The target is MOB kinase activator-like 2 from Hexacorallia.

Target sequence: MEWLIGKGKKKTIVEETKEVKENKPYLEEQYLKSCILNRNEIEQTVSQPTGIDFNEWIASHTLGHFNQINLLYGCIIEVCTAASCPTMSGPGALTYLWCDDKGKKTKASIAAPQYIDYVMTYVEKYVHDDAVFPSKFGMTFPSTFLTTVKKIEKLLFHVLAHLFCAHYADFVKLELHAHLNCVFINFYLFNMEFNTLDPKETAPLDDLIQAMDLAPPSQS

Starting minibinder sequence: ERRFMWQILQRLLNVVDFFFDDDDDDDDGSSRFNKFNAKFLIALLEDIIERVLNNGPYGYDDDDDDDDDFEKRIEALEDVLEEFKEFLKEQ

Backbone model:
Amino acid sequence: MEWLIGKGKKKTIVEETKEVKENKPYLEEQYLKSCILNRNEIEQTVSQPTGIDFNEWIASHTLGHFNQINLLYGCIIEVCTAASCPTMSGPGALTYLWCDDKGKKTKASIAAPQYIDYVMTYVEKYVHDDAVFPSKFGMTFPSTFLTTVKKIEKLLFHVLAHLFCAHYADFVKLELHAHLNCVFINFYLFNMEFNTLDPKETAPLDDLIQAMDLAPPSQS
Amino acid sequence: ERRFMWQILQRLLNVVDFFFDDDDDDDDGSSRFNKFNAKFLIALLEDIIERVLNNGPYGYDDDDDDDDDFEKRIEALEDVLEEFKEFLKEQ
Repeated sequence: MEWLIGKGKKKTIVEETKEVKENKPYLEEQYLKSCILNRNEIEQTVSQPTGIDFNEWIASHTLGHFNQINLLYGCIIEVCTAASCPTMSGPGALTYLWCDDKGKKTKASIAAPQYIDYVMTYVEKYVHDDAVFPSKFGMTFPSTFLTTVKKIEKLLFHVLAHLFCAHYADFVKLELHAHLNCVFINFYLFNMEFNTLDPKETAPLDDLIQAMDLAPPSQS
Repeated sequence: ERRFMWQILQRLLNVVDFFFDDDDDDDDGSSRFNKFNAKFLIALLEDIIERVLNNGPYGYDDDDDDDDDFEKRIEALEDVLEEFKEFLKEQ
């Protein structure tokens, strides 16, 4: 995107459009390796233990992802407002559009706090629904369980993408960027191991994924 | 900020209530609390406790009869931290 509006605004235009590589503090070397757990510890938490049911393992981590991301969002909720985040932004000038229950996307992105509230409300409904996430001994997971998980993980990724894109500096100020990084690493590694998120959905953070060396060696 | 830290504490207690409190001891709900959750929550909680203690006698309430209330809240945080650490020992 190399168009210029005017000579006097060249630097501003270049920074907005040509420098799609706009400031991405999460890629800075001083923050990139900040993490509350080392990589081997995180990888060990992803592996399904012998004797644990597959669907139960998926349910455990899906619920964990929800709680962790909800906690992290709560840390910056006072600075994620309709004024500061009038759209649900993601990396690379991406804007997420909310898709209602009928599959109809809004014509314009809603403000990030409203979008994230819709995400958390949606996820909370399903993780507390025994018909979807059975909590009683002897109940079985529905045949639609993994489809529901994939939708949950996709929406939670939208929240993570917004936190990195719009709020990483806020996490640095709170000294919680190592916690955010760690949650992202576990989230990504789990979803790739168990195929609970379409790999195309994480494309907006491909630069972070590559910088953290998270992709399988043969995927480049 | 102090209000932000207490909001995080409240959210942490809700997570504990969700995974560990409710129901009988034969509830399978606690089986969904995993090792990564525990490690993440321990790290977050230890950081929050340290920040609260380093702010010192910051009166997070307006009356000064609240040294007991402040200590009670710190004690609650430490109890939650111990529950998570105990969970990890059982893994």

All structures and effects on binding described here are computed predictions, not laboratory measurements.

Problem: A variant of the starting binder has leucine in place of Phe4, lysine in place of Arg11, tyrosine in place of Phe18 and threonine in place of Ser31. Phe4 rests on target Cys75 and Leu174, Arg11 on target Gly74, and Phe18 on target Leu63 and His128, while Ser31 grazes target Glu56. What do these conservative mutations do?

Solution: They are predicted to be neutral, so the starting design remains the running best. Tyr18 keeps both partners, Leu4 keeps only Cys75, and Lys11 and Thr31 make glancing contact. Similar side chains seem to be tolerated here.

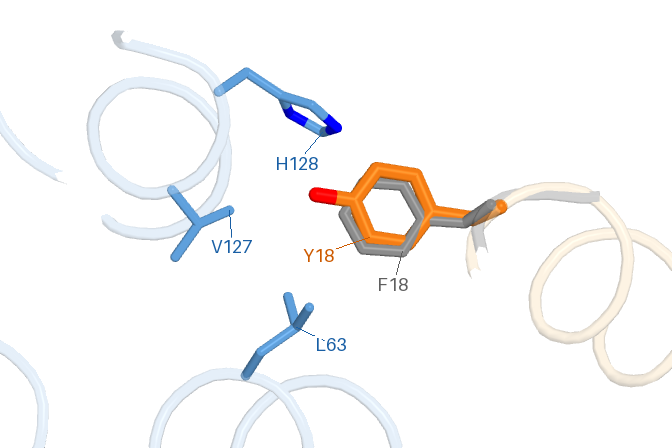
Tyrosine (new, orange) in place of Phe18 (old, gray), with target Leu63, Val127 and His128 in blue. Each close-up shows one of several predicted models, with close polar atoms joined by dashes; the discussion ignores those that don't recur across predictions.

Problem: The binder receives arginine in place of Glu1, glutamate in place of Gln7, arginine in place of Lys39 and glutamate in place of Leu44. Glu1 has no lasting contact, and Gln7 brushes target Glu78. Lys39 lies against target Leu37 and forms a salt bridge with target Glu41, while Leu44 meets target His179. How does binding respond?

Solution: The variant is expected to be a much weaker binder, with no reliable placement on the target. Burying a charge at position 44 or repelling Glu78 could be responsible, but the mutations cannot be separated.

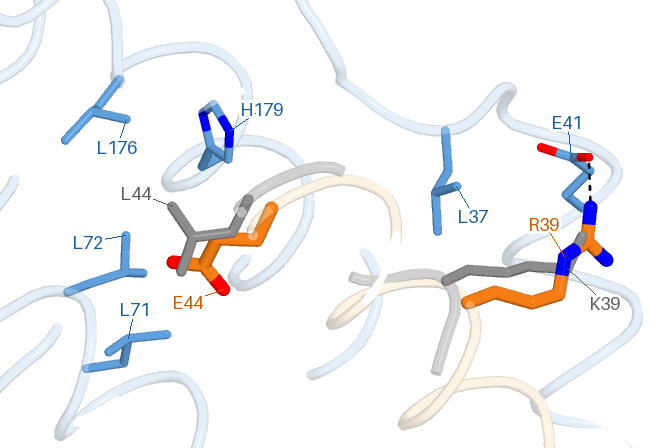
Glutamate in place of Leu44 and arginine in place of Lys39, with target Leu37, Glu41, Leu71 and His179.

Problem: Asp68, in the binder's third helix, has no steady partner on the target. What follows from lysine in place of Asp68?

Solution: The charge reversal is predicted to be neutral. Lys68 also stays clear of the target, which probably explains why.

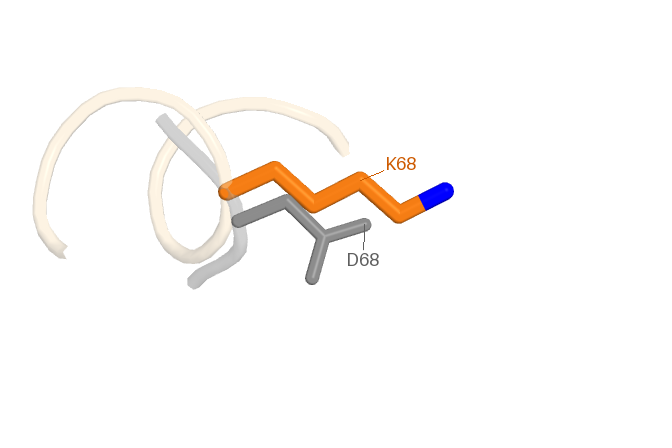
Lysine in place of Asp68, with no target residue near enough to show.

Problem: A variant combines isoleucine in place of Leu12, alanine in place of Val16, serine in place of Asp47 and leucine in place of Arg51. Leu12 sits on target Leu71, and Val16 has no steady contact. Asp47 skims target Glu175, Leu176 and His179, while Arg51 hydrogen-bonds to the backbone of target Leu174 and Glu175. What is the net effect?

Solution: The predicted effect is positive, and this variant becomes the running best. Ile12 keeps Leu71, Ala16 stays clear, and Leu51 only grazes Leu174, which binder Phe4 now leaves. Ser47 and the backbone of binder Ala43 both hydrogen-bond to His179, and binder Leu44 gains target Leu71 and Leu176. A small, uncharged residue at position 47 may let the second helix settle closer, though no single mutation can be credited.

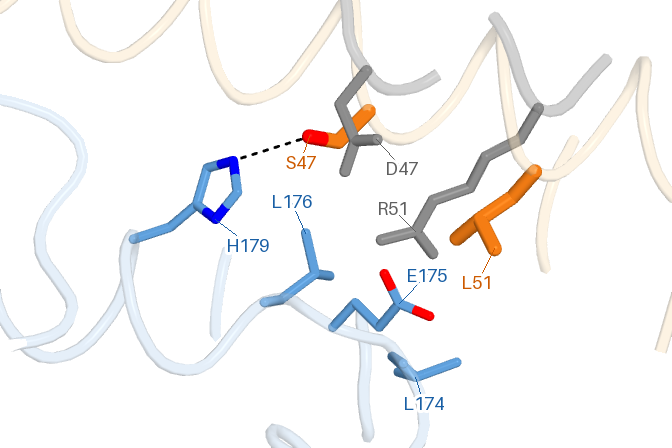
Leucine in place of Arg51 and serine in place of Asp47, with target Leu174, Glu175, Leu176 and His179.

Problem: Binder loop residue Asn34 hydrogen-bonds to both the side chain and backbone of target Ser60 and leans on target His61. How does phenylalanine in place of Asn34 fare?

Solution: It is predicted to impair binding severely, leaving no dependable model of the complex. The ring cannot supply the amide's hydrogen bonds and may also be too bulky.

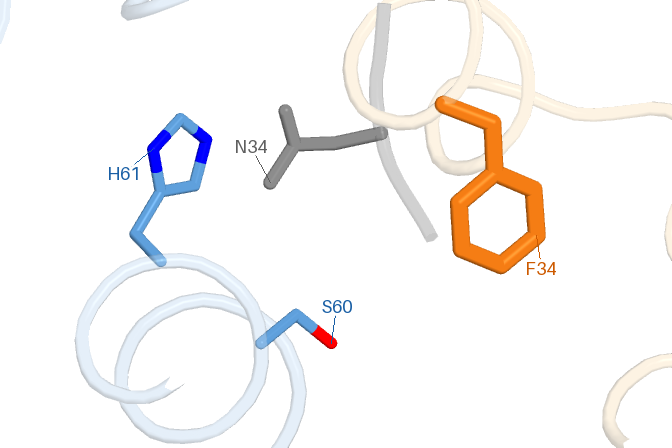
Phenylalanine in place of Asn34, beside target Ser60 and His61.

Problem: The mutations are arginine in place of Phe4, leucine in place of Arg11, tyrosine in place of Arg32 and asparagine in place of Phe36. Phe4 now rests on target Cys75 and Glu78, and Arg11 skims target Asn70, Leu71 and Gly74. Arg32 forms a salt bridge with target Glu56 and hydrogen-bonds to target Ser60, Phe133 and Pro134. Phe36 nestles among target Leu37, Thr45, Gln68, Cys182, Val183 and Asn186. What happens?

Solution: The predicted effect is strongly negative, and the binder's position becomes uncertain. Losing both the charge at position 32 and the pocket-filling ring at 36 is a plausible cause.

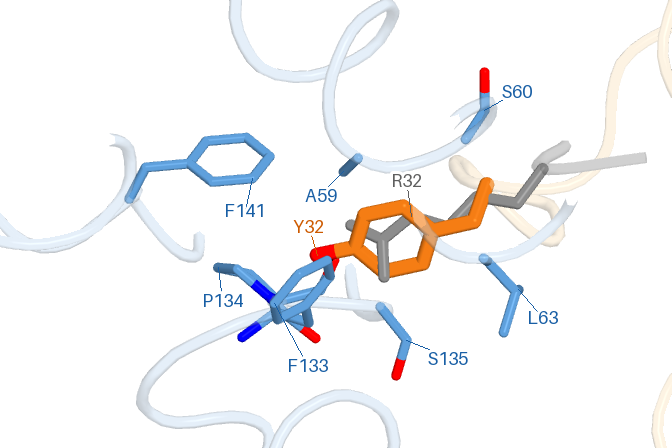
Tyrosine in place of Arg32, with target Ala59, Ser60, Leu63, Phe133 and Pro134.

Problem: Besides its salt bridge and hydrogen bonds, binder Arg32 lies along target Ala59 and Ser60. What does glutamine in place of Arg32 do alone?

Solution: It is predicted to be highly deleterious. Gln32 merely brushes target Ser60 and Leu63, binder Phe19 leaves Leu63, and binder Asn34 loses its bond to the Ser60 backbone. Shorter and uncharged, glutamine apparently cannot link Glu56 to the target's loop as arginine does.

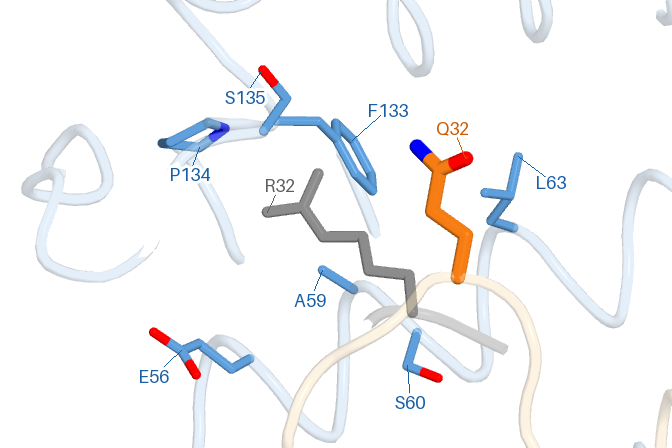
Glutamine in place of Arg32, with target Glu56, Ser60, Leu63, Phe133 and Pro134.

Problem: A variant carries leucine in place of Arg11, glutamate in place of Asn34, asparagine in place of Phe36 and asparagine in place of Lys39. Arg11 lightly touches the target around Leu71, Asn34 bonds to target Ser60, Phe36 fills its pocket, and Lys39 rests on target Leu37. How does it compare with the running best?

Solution: It is expected to be a far weaker binder, and it sits differently. Leu11 meets target Leu71, Gly74 and Cys75, Glu34 moves to target Leu63, Asn36 bonds to Ser60, and Asn39 loses contact. Binder Ile12 and Phe18 lose their packing too. The new contacts seem a poor exchange for the original ones at positions 34 and 36.

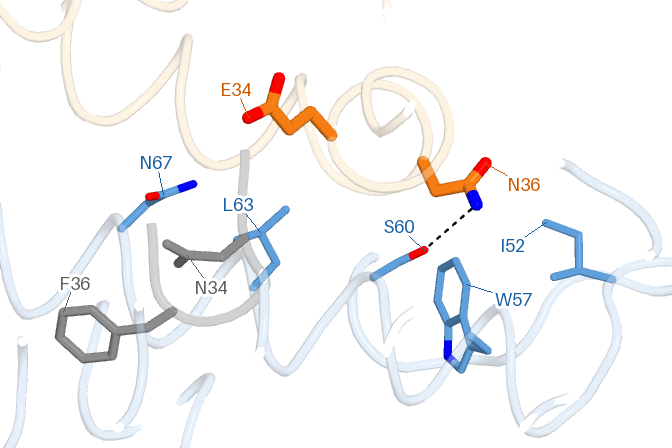
Asparagine in place of Phe36 and glutamate in place of Asn34, with the old binder overlaid on the new pose near target Trp57, Ser60, Leu63 and Asn67.

Problem: Consider tyrosine in place of Arg11, asparagine in place of Phe18, glutamate in place of Arg32 and valine in place of Ala43. Arg11 makes only light contact, Phe18 covers target Leu63 and His128, and Arg32 pairs with target Glu56. Ala43 sits on target Ile36 and bonds through its backbone to target His179. What is the result?

Solution: The set is predicted to impair binding greatly, with no trustworthy pose. Glu32 would face a like charge in Glu56, although the other mutations may contribute.

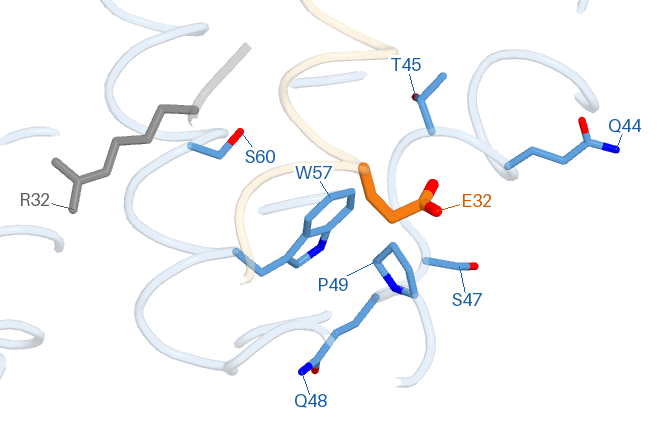
Glutamate in place of Arg32, with the variant overlaid on the earlier pose near target Thr45, Gln48, Trp57 and Ser60.

Problem: The binder takes glutamate in place of Asp27, methionine in place of Arg32, alanine in place of Phe40 and aspartate in place of Leu51. Asp27 grazes target Ser135, Lys136 and Phe137, and Leu51 grazes target Leu174. Arg32 pairs with target Glu56, while Phe40 presses on target Gln68, Leu72 and Val183. Which way does binding go?

Solution: The predicted effect is heavily negative, and no convincing complex emerges. Methionine lacks arginine's charge and hydrogen-bond donors, and alanine would leave a hollow at position 40. Either could be costly.

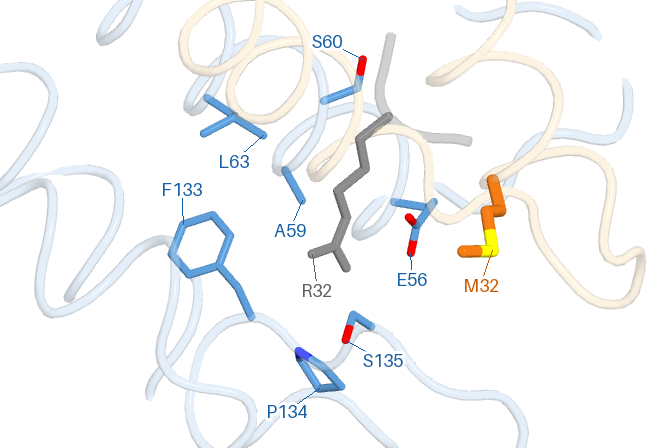
Methionine in place of Arg32, with the variant overlaid on the earlier pose near target Glu56, Ser60, Phe133 and Pro134.

Problem: Asp26, in the binder's acidic loop, just reaches target Phe137. What comes of alanine in place of Asp26?

Solution: The mutation is predicted to be neutral. Ala26 keeps the same faint contact, suggesting that the carboxylate contributes little.

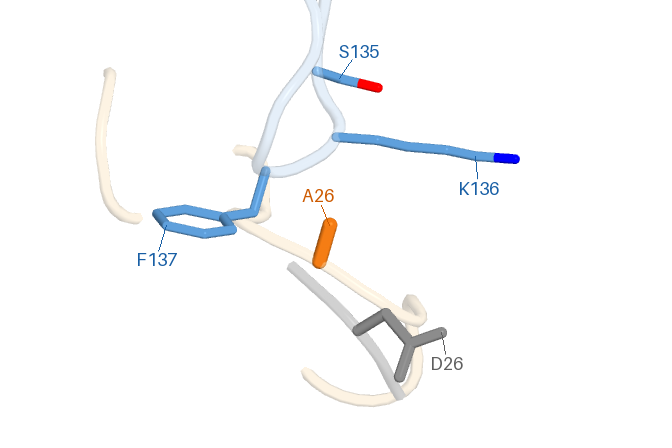
Alanine in place of Asp26, with target Ser135, Lys136 and Phe137.

Problem: What about asparagine in place of Asp26, a similar shape without the charge, at that light contact with target Phe137?

Solution: Predicted binding is essentially unchanged. Asn26 brushes target Ser135 and Lys136 instead, as might be expected of a loosely held position at the rim.

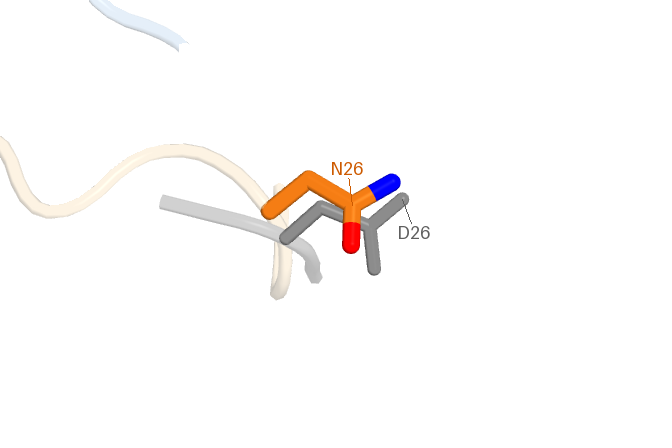
Asparagine in place of Asp26, with no target residue within drawing range.

Problem: Ala43, in the binder's second helix, touches target Ile36 and makes a backbone hydrogen bond to target His179. What is the effect of proline in place of Ala43?

Solution: It is predicted to be strongly deleterious. Pro43 keeps Ile36 but loses the His179 bond. Binder Arg32 and Asn34 each lose a hydrogen bond, and binder Phe36 leaves target Val183, despite some added packing by the first helix. Proline probably distorts the second helix and displaces its neighbours.

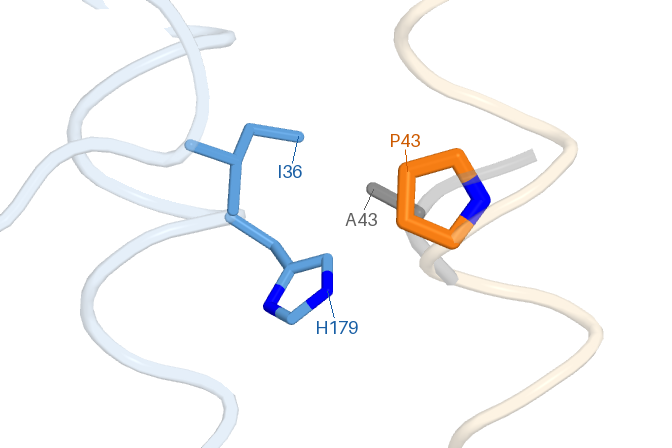
Proline in place of Ala43, with target Ile36 and His179.

Problem: Leucine is close to asparagine in size. How does leucine in place of Asn34 do at the binder's contact with target Ser60 and His61?

Solution: The variant is expected to be a much weaker binder and cannot be placed with confidence. Since phenylalanine has the same predicted effect, the missing hydrogen bonds are a likelier explanation than bulk alone.

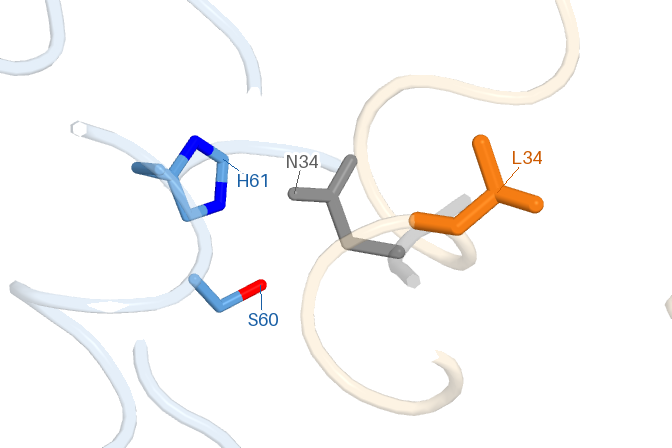
Leucine in place of Asn34, with the variant overlaid on the earlier pose beside target Ser60 and His61.

Problem: Binder Phe36 occupies the pocket lined by target Leu37, Thr45, Gln68, Cys182, Val183 and Asn186. What happens with leucine in place of Phe36?

Solution: This is predicted to impair binding sharply. Leu36 retains only Thr45 and Asn186. Some packing appears elsewhere, but binder Arg32 and Asn34 lose their bonds to the backbone of target Phe133 and Ser60, respectively. The pocket seems to need the ring's size and shape as well as its hydrophobicity.

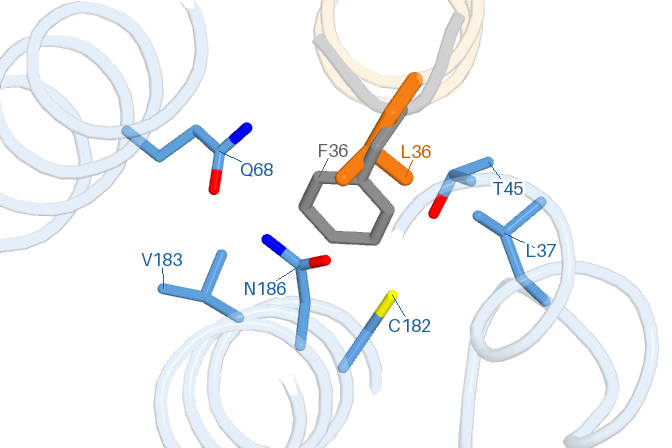
Leucine in place of Phe36, with target Leu37, Thr45, Gln68, Cys182, Val183 and Asn186.

Problem: Binder loop residue Asp27 skims target Ser135, Lys136 and Phe137. What does isoleucine in place of Asp27 bring?

Solution: The change is predicted to be neutral and is not carried forward. Ile27 settles against all three and forms a backbone-to-backbone hydrogen bond with Ser135, while binder Arg32 loses its bond to target Phe133. The gain and loss may cancel.

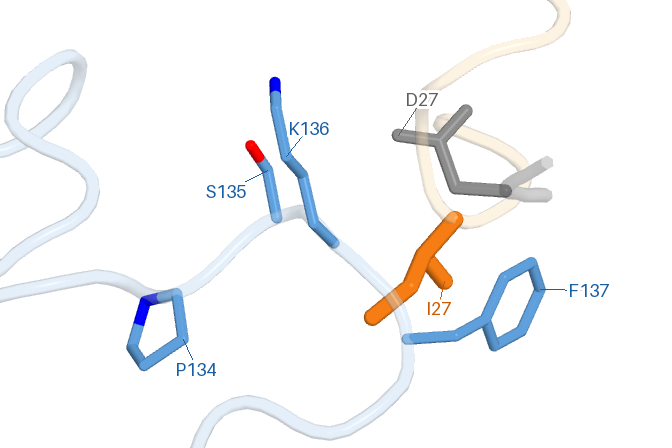
Isoleucine in place of Asp27, with target Pro134, Ser135, Lys136 and Phe137.

Problem: Val15, on the binder's first helix, only just meets target Asn67 in the running best. What follows from isoleucine in place of Val15?

Solution: It is predicted to improve binding, and the variant becomes the running best. Ile15 fits against target Asn67 and Leu71, although binder Phe4 leaves target Cys75 and binder Phe18 leaves target Leu63. The extra carbon probably closes a gap that valine leaves open.

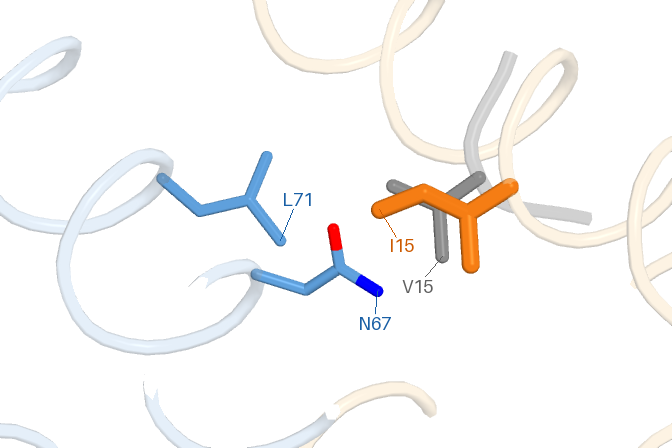
Isoleucine in place of Val15, with target Asn67 and Leu71.

Problem: A variant has methionine in place of Ile12, lysine in place of Arg32, arginine in place of Phe33 and glutamate in place of Lys35. Ile12 rests on target Leu71, and Arg32 links target Glu56 to the backbone of target Phe133 and Pro134. Phe33 grazes target Ser60, and Lys35 lies on target Thr45. How does it fare?

Solution: The predicted effect is strongly negative, with no reliable pose. Lysine keeps the charge but lacks arginine's broad hydrogen-bonding group. That may matter, though the other mutations could be as much to blame.

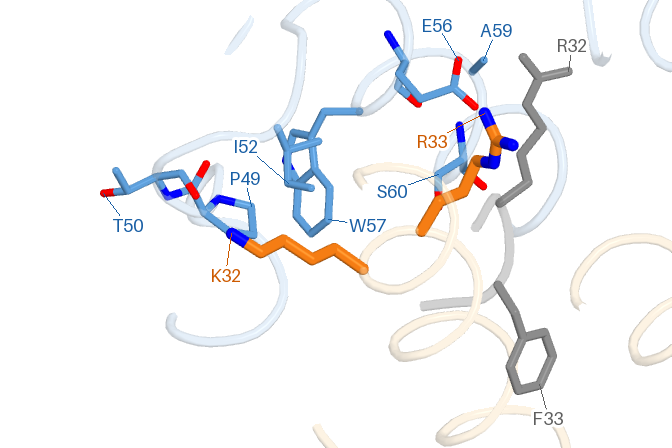
Lysine in place of Arg32 and arginine in place of Phe33, with the variant overlaid on the earlier pose near target Glu56, Trp57, Ala59 and Ser60.

The best design overall carries isoleucine in place of Leu12, isoleucine in place of Val15, alanine in place of Val16, serine in place of Asp47 and leucine in place of Arg51. It is expected to be a much stronger binder than the start, and its interface is modelled with confidence.

Final sequence: ERRFMWQILQRILNIADFFFDDDDDDDDGSSRFNKFNAKFLIALLESIIELVLNNGPYGYDDDDDDDDDFEKRIEALEDVLEEFKEFLKEQ

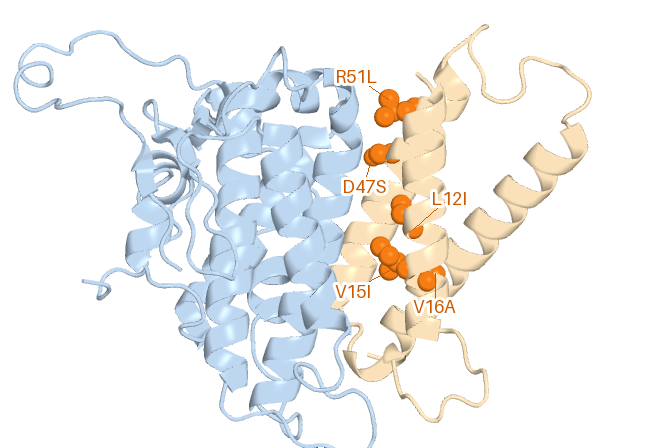
The whole final complex, with the target pale blue, the binder pale orange and the side chains that differ from the start as orange spheres.

The predictions favor a binder with arginine at position 32 to bridge target Glu56 and the backbone around target Pro134, asparagine at 34 to hydrogen-bond with target Ser60, and phenylalanine at 36 to fill the pocket between target Leu37 and Asn186. Binder Phe40 and Leu44 extend the hydrophobic contact toward target Leu72 and Leu176, though neither is mutated alone. Near target His179, the favored design has alanine at 43 and serine at 47, and along the first helix isoleucines at 12 and 15 cover target Leu71.

The predictions disfavor replacing Arg32, putting a hydrophobic residue at 34, shrinking Phe36 and putting proline at 43. Binder positions 26, 27 and 68 accept the mutations tried, with little predicted gain or loss.